Interviewer: What are the target and the two sequences we start from?

Designer: The target is the mini-circle protein from Streptomyces, possibly one domain of it, and the binder is a nanobody. Both are numbered sequentially along the chain shown.

Target sequence: MPSGWSPLELLKHLAYVERRWLRWGFLGEEMDERTAWGDDDPESGRWQVREDESPAQIRDLFARECAHSRRIVAAAGLQDRAADTGRFPPPAEPPTLSWILFHVLQEYARHAGHLDVVRELTDGRVGE

Starting binder sequence: QVQLVESGGGSVQAGGSLRLSCAASGSISSIKSMAWFRQAPGKGREGVAVINSGKAYSDAVKGRFTISQDNAKNTLYLQMNSLKPEDTAMYYCAASSSNLRPALLFHESVLKYWGQGTQVTVSS

The two are predicted to dock like this:
């Protein structure tokens, strides 16, 4: 069970999901691991909001990553293969944009359910 | 390692023409796409024209500028006709190992290799 069930932790995570799949993945933007993952831990599946990060900063981050994704998708075709300069290097064949977008959709759908569970637990407890 | 060197910049009166060149050297067999970008004073760097198997142009230059390349000489060109004062900028040659659709090459982050730039000044 991920420790990052708060709505703000989820929003930050989704910003990095957008970045990893579209900028680093499809577009092949070169970036180091810290930039691509932020505070997400791929081994444990945990997400974090740092104490020096405000809700406004995280909303702005999410909005910017989504804007990048929209610009990329608007200029591409669903059958286009991702560049091989980022997340999907040789020798494997890079995925199509449609495959990438399906996985991004799966991330949102799964985490929408996680948010419903967290809200249900929060509504039933005092001192959250 | 890829090196890009621009040339052909200069000053010209409005309505004039210039031809920019970009010589590519080093590990150039990995280059699949090339582009011209420009940066006017106080503004961000913007795409001008891109080329791989196809070509694309920004709306600001469409019909006036022509991108081309000479593979035998590993040289990229930008023919700039009907120049306007708003074309005044530092012009950069850029290259990528990505073979994305031309429209996606306007994303600056796709371009891995950059030249130092050549100044174009258009006086009224």
């Amino acid at each position: 069970m991920p420790s990052g069930w708060s709505p703000l932790e989820l929003l930050k995570h989704l910003a990095y999901v957008e970045r990893r799949w579209l900028r680093w993945g499809f577009l092949g933007e070169e970036m180091d691991e810290r930039t691509a993952w932020g505070d997400d831990d791929p081994e444990s599946g945990r997400w974090q909001v740092r104490e020096d990060e405000s809700p406004a900063q995280i909303r702005d981050l999410f909005a910017r990553e989504c804007a990048h994704s929209r610009r990329i998708v608007a200029a591409a075709g669903l059958q286009d293969r991702a560049a091989d300069t980022g997340r999907f290097p040789p020798p494997a064949e890079p995925p199509t944009l449609s495959w990438i977008l399906f996985h991004v959709l799966q991330e949102y759908a799964r985490h929408a359910g996680h948010l419903d569970v967290v809200r249900e637990l929060t509504d039933g407890r005092v001192g959250e | 390692q890829v090196q890009l060197v621009e040339s052909g910049g200069g000053s010209v009166q409005a309505g004039g023409s210039l031809r920019l060149s970009c010589a590519a050297s080093g590990s150039i067999s990995s280059i699949k796409s090339m582009a011209w970008f420009r940066q006017a004073p106080g503004k961000g760097r913007e795409g001008v024209a891109v080329i791989n198997s196809g070509k694309a142009y920004s709306d600001a230059v469409k019909g006036r500028f022509t991108i081309s390349q000479d593979n035998a000489k590993n040289t990229l060109y930008l023919q700039m006709n009907s120049l306007k004062p708003e074309d005044t900028a530092m012009y950069y040659c850029a290259a990528s190992s990505s073979n994305l659709r031309p429209a996606l090459l306007f994303h600056e982050s796709v371009l891995k290799y950059w030249g130092q730039g050549t100044q174009v000044t258009v006086s009224s």

The structures and binding effects discussed here are all computed by models rather than measured, so experiments could tell a different story.

Interviewer: Take V110A first. What does trimming that side chain do?

Designer: The swap is predicted to be damaging, so the starting design remains the incumbent. V110 sits in CDR3, the binder's long third loop, and rests against the target's L27. A110 still reaches L27, but with a smaller side chain. The likely cost is lost nonpolar coverage, at least with the neighbors this loop has here.

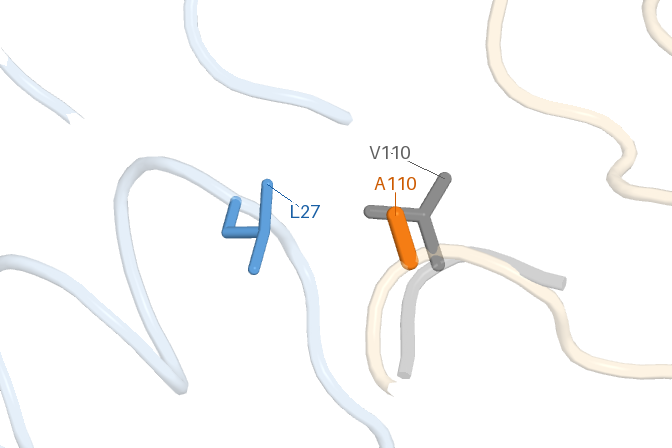
V110A in the binder's CDR3, with the old side chain in gray, the new one in orange and the target's L27 in blue. In every panel, a dashed line is a polar contact in that particular model; the text goes by what most predictions agree on, which may be fewer bonds.

Interviewer: The next variant moves to CDR2, with N52G. How does it fare?

Designer: It is predicted to be severely damaging, and the incumbent stays. N52 has no steady contact with the target, yet with G52 the model can no longer place the binder convincingly. The contacts don't explain that. Glycine does make a backbone more flexible, so a less settled loop is one possibility, but nothing here demonstrates it.

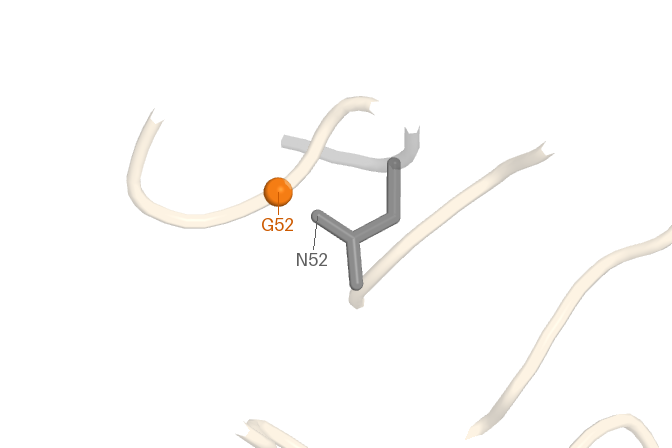
N52G in the binder's CDR2, where no target residue is close enough to be drawn.

Interviewer: Back in CDR3, one variant carries two swaps, S97W and S109V. What happens to the pair?

Designer: Together they are predicted to be severely damaging, so neither is kept. In the incumbent, S97 only grazes the target's T85, while S109 touches the target's E29 and hydrogen-bonds to it. With W97 and V109, the model loses any reliable placement. Valine's side chain can't hydrogen-bond, so poor company for charged E29 may be part of the trouble. The two swaps came together, though, so the blame can't be divided.

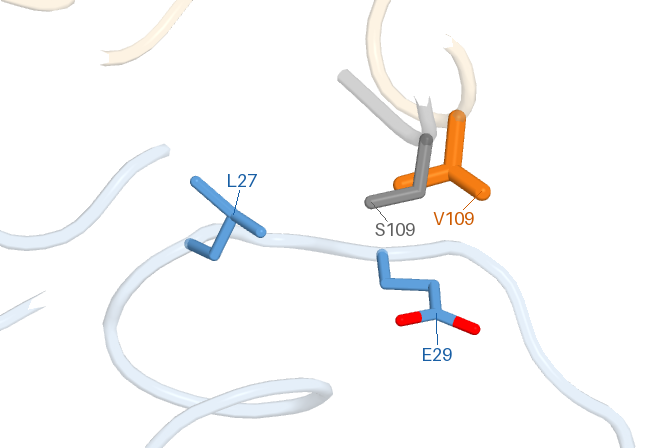
S109V in the binder's CDR3, beside the target's L27 and E29.

Interviewer: What about L104Y, which puts an aromatic ring in place of leucine?

Designer: That swap is predicted to be heavily damaging, and the incumbent keeps its leucine. L104 has the broadest set of contacts in the CDR3 loop: the target's F26, L27, I72, A75 and A76, all nonpolar. With Y104, no dependable arrangement remains. A plausible reason is that tyrosine is larger and brings a polar hydroxyl to a patch that leucine already fills well.

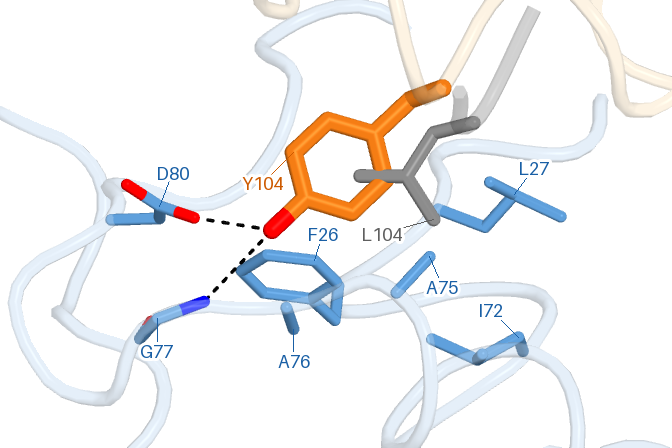
L104Y in the binder's CDR3, with the target's F26, L27, I72, A75, A76, G77 and D80.

Interviewer: Now H107L, which also replaces a side chain in CDR3. Does the interface notice?

Designer: It does: the swap is predicted to be advantageous, and the variant carrying L107 becomes the incumbent. H107 touches the target's L27, R71 and I72, and L107 meets the same three. The binder's A103 also gains a contact with the target's A75. Leucine is less polar than histidine, which probably suits L27 and I72 better.

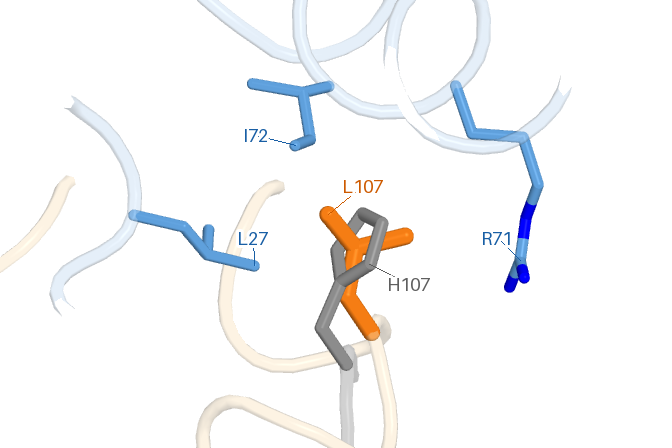
H107L in the binder's CDR3, against the target's L27, R71 and I72.

Interviewer: With L107 in place, the next variant combines R101Q and V110M. What do the predictions say?

Designer: The combination is predicted to be severely damaging, so R101 and V110 both stay. R101 lies against the target's A76 and forms a salt bridge with the target's D80, while V110 covers L27. The model finds no credible placement for the double variant. Glutamine has no charge, so it can't keep that salt bridge, which is a likely contributor. How much the larger methionine adds is unknown.

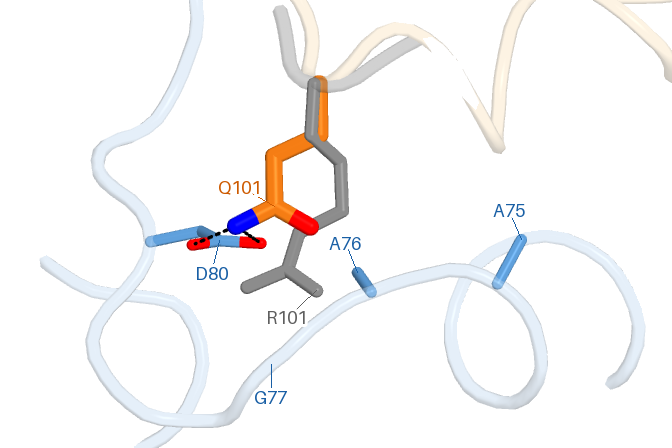
R101Q in the binder's CDR3, near the target's A75, A76, G77 and D80.

Interviewer: Another pair follows: L100S and L104W. Can the loop absorb both?

Designer: No, the pair is predicted to be severely damaging, and the incumbent is unchanged. L100 touches the target's L27 and A83, and L104 covers its five-residue nonpolar patch. After the swaps, the predicted interface is no longer reliable. Serine offers less nonpolar surface and tryptophan is much bulkier than leucine, so either could hurt. This variant can't separate them.

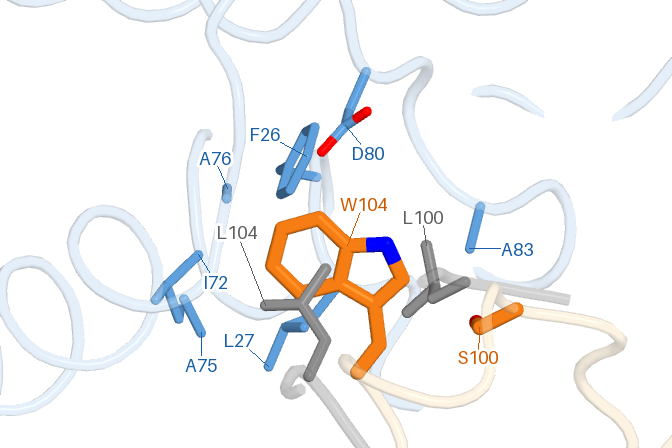
L100S and L104W in the binder's CDR3, with the target's F26, L27, I72, A75, A76, D80 and A83.

Interviewer: Positions 97 and 109 come up again, this time as S97Y with S109I. Is that any different?

Designer: This pair is predicted to be damaging, though less drastically than the earlier W97 and V109 pair. The incumbent holds. Y97 still makes only marginal contact, now with the target's E30 as well as T85. I109 gives up S109's hydrogen bond to E29 and turns to the target's R23, L27 and H68. Meanwhile, L107 loses L27 and A103 loses A75. The new contacts seem to come at the expense of established ones, but which swap is responsible stays open.

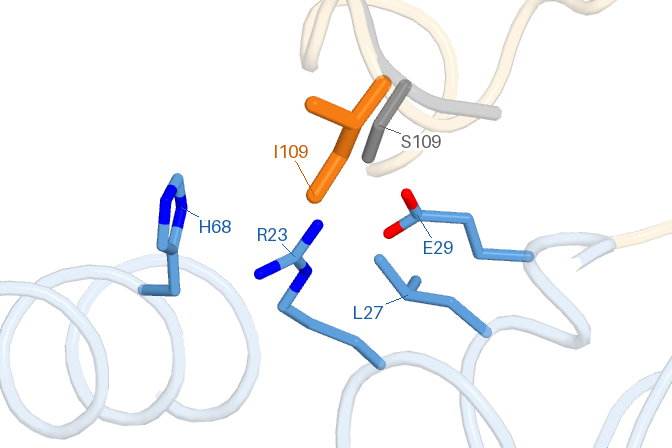
S109I in the binder's CDR3, with the target's R23, L27, E29 and H68.

Interviewer: Suppose the incumbent takes L100I and S109G together. Where does that lead?

Designer: To a variant predicted to be damaging, so L100 and S109 remain. I100 keeps the target's A83 but loses L27. G109 has no side chain to hydrogen-bond with E29 and only skims E29 and E30. A103's contact with A75 disappears too. The thinner set of contacts fits the poorer prediction, but the share owed to each swap is unclear.

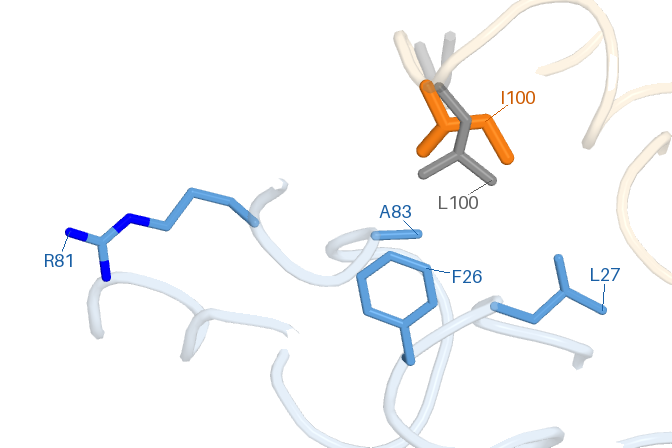
L100I in the binder's CDR3, with the target's F26, L27, R81 and A83.

Interviewer: A103I is a single swap to a bigger nonpolar side chain. Does more bulk help against A75?

Designer: It is predicted to be damaging, and A103 stays in the incumbent. A103 sits snugly against the target's A75, whereas I103 has only a glancing contact with it. Nearby, S98 loses a hydrogen bond to the target's T85, R101 loses A76 and L104 loses I72. The inference is that isoleucine is too large here and disturbs its neighbors.

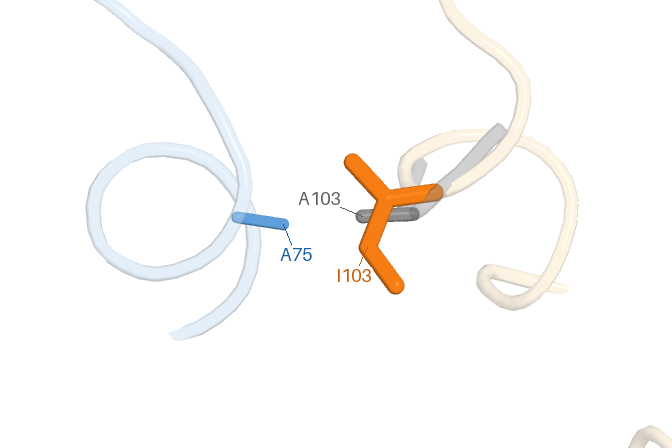
A103I in the binder's CDR3, beside the target's A75.

Interviewer: L107E puts a negative charge near the target's R71. What comes of it?

Designer: The swap is predicted to be damaging, despite the salt bridge E107 forms with R71 and a new hydrogen bond to the target's H68. L107 therefore stays. E107 still touches L27 but no longer covers I72, and A103 loses A75, although R101 gains contact with D80. Putting a charge in a largely nonpolar spot probably costs more than the new polar contacts return.

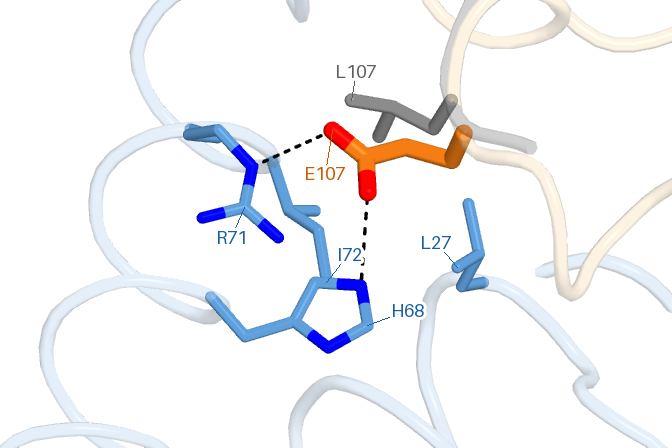
L107E in the binder's CDR3, with the target's L27, H68, R71 and I72.

Interviewer: S109G and V110A have each appeared before, in other settings. What happens when they are joined on the L107 background?

Designer: Here the pair is predicted to be advantageous, and the incumbent now carries L107, G109 and A110. That isn't obvious from the contacts. The hydrogen bond to E29 is gone, G109 only brushes the target's L27, G28 and E29, and L100 loses L27. A110 does keep L27. Perhaps two smaller residues let the loop settle more easily, but the contacts don't show it. V110A alone was unfavorable beside H107 and S109, so its effect appears to depend on context.

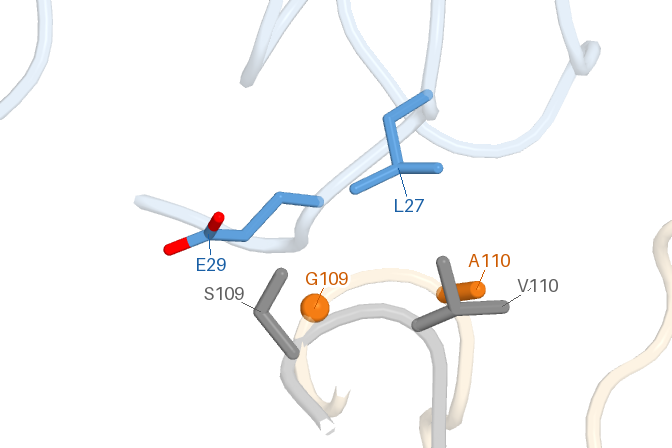
S109G and V110A in the binder's CDR3, near the target's L27 and E29.

Interviewer: On that new incumbent, what does S97V do by itself?

Designer: It is predicted to be tolerated, with no meaningful change, so S97 is retained. Both S97 and V97 make only slight contact with the target's T85. R101 gains contact with D80 while L100 loses A83, a mixed exchange that is consistent with a neutral result.

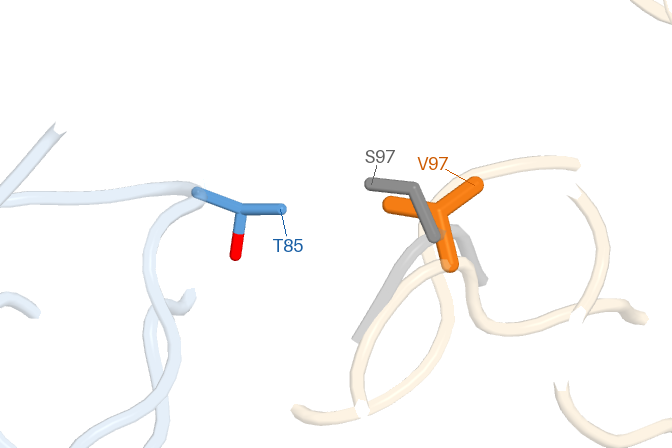
S97V in the binder's CDR3, next to the target's T85.

Interviewer: And K55T, over in CDR2?

Designer: That one is predicted to be tolerated as well, and the incumbent keeps K55. Neither K55 nor T55 has a steady contact with the target. Removing the positive charge probably matters little because nothing on the target relies on it.

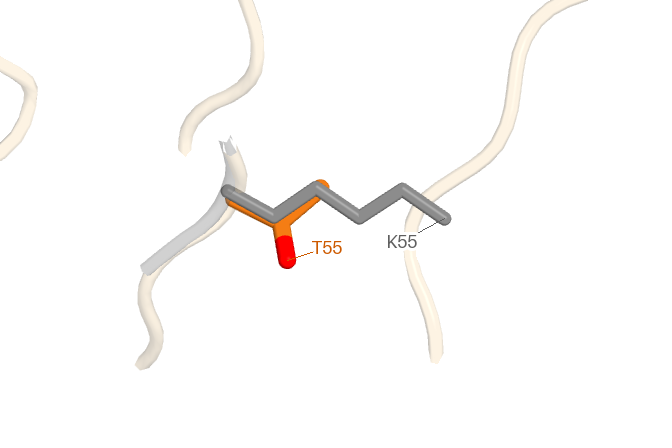
K55T in the binder's CDR2, where no target residue is close enough to be drawn.

Interviewer: Position 110 returns with A110L. Does a larger nonpolar side chain do better there now?

Designer: It is predicted to be severely damaging, so A110 stays. L110 still touches L27, and L100 regains that residue. In exchange, A103 loses A75 and L107 loses both R71 and I72. The extra bulk probably crowds the loop and shifts neighbors that were well placed.

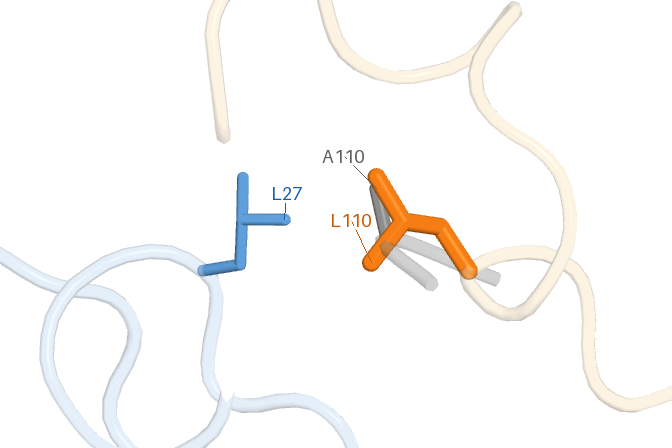
A110L in the binder's CDR3, against the target's L27.

Interviewer: Which design stands at the end, then?

Designer: The one combining H107L, S109G and V110A. It is predicted to be far more advantageous than the starting design, and the model is confident in its interface.

Final binder sequence: QVQLVESGGGSVQAGGSLRLSCAASGSISSIKSMAWFRQAPGKGREGVAVINSGKAYSDAVKGRFTISQDNAKNTLYLQMNSLKPEDTAMYYCAASSSNLRPALLFLEGALKYWGQGTQVTVSS

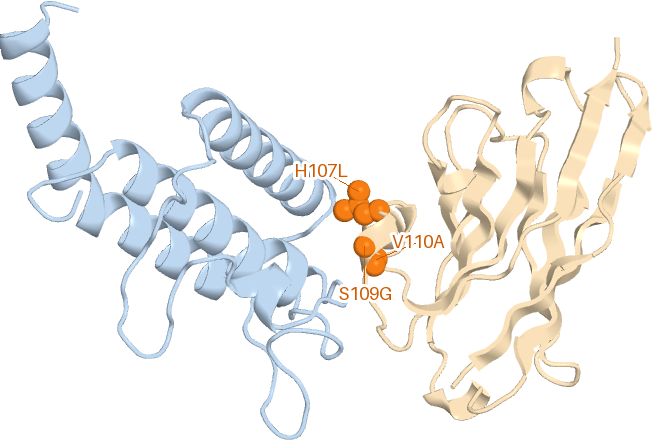
The whole final complex, with the target in pale blue, the binder in pale orange and the changed positions 107, 109 and 110 as orange spheres.

Interviewer: What does this target want from a binder?

Designer: The predictions favor a CDR3 that lays mostly nonpolar side chains over the target's L27, I72 and A75, with positive charges at the edges. L104 is the broadest anchor. Tyrosine there is severely unfavorable, and tryptophan fails in a pair, so leucine is the safe choice. Position 107 also favors leucine, over both histidine and glutamate, even though glutamate gains a salt bridge.

Size matters as much as polarity. Position 103 favors alanine over isoleucine. Position 110 depends on its surroundings: alanine is unfavorable in the starting loop but part of a favorable pair later, where leucine is then strongly unfavorable.

At the edges, R101 pairs with the target's D80, and K112 sits against the target's E30. Keeping both positive is sensible, though R101Q was only tried alongside V110M, and K112 was never varied.

Other lessons are looser. L100 contacts A83, but its replacements came only in pairs. Glycine at 109 appears in one unfavorable pair and one favorable pair, so its own effect is unresolved; valine and isoleucine there appear only in unfavorable pairs. Position 97 accepts valine, and position 55 accepts threonine.

What to avoid, then, is extra bulk at 103 or 110, a charge at 107, and the assumption that a residue without target contacts is free to change. N52G is the caution on that last point.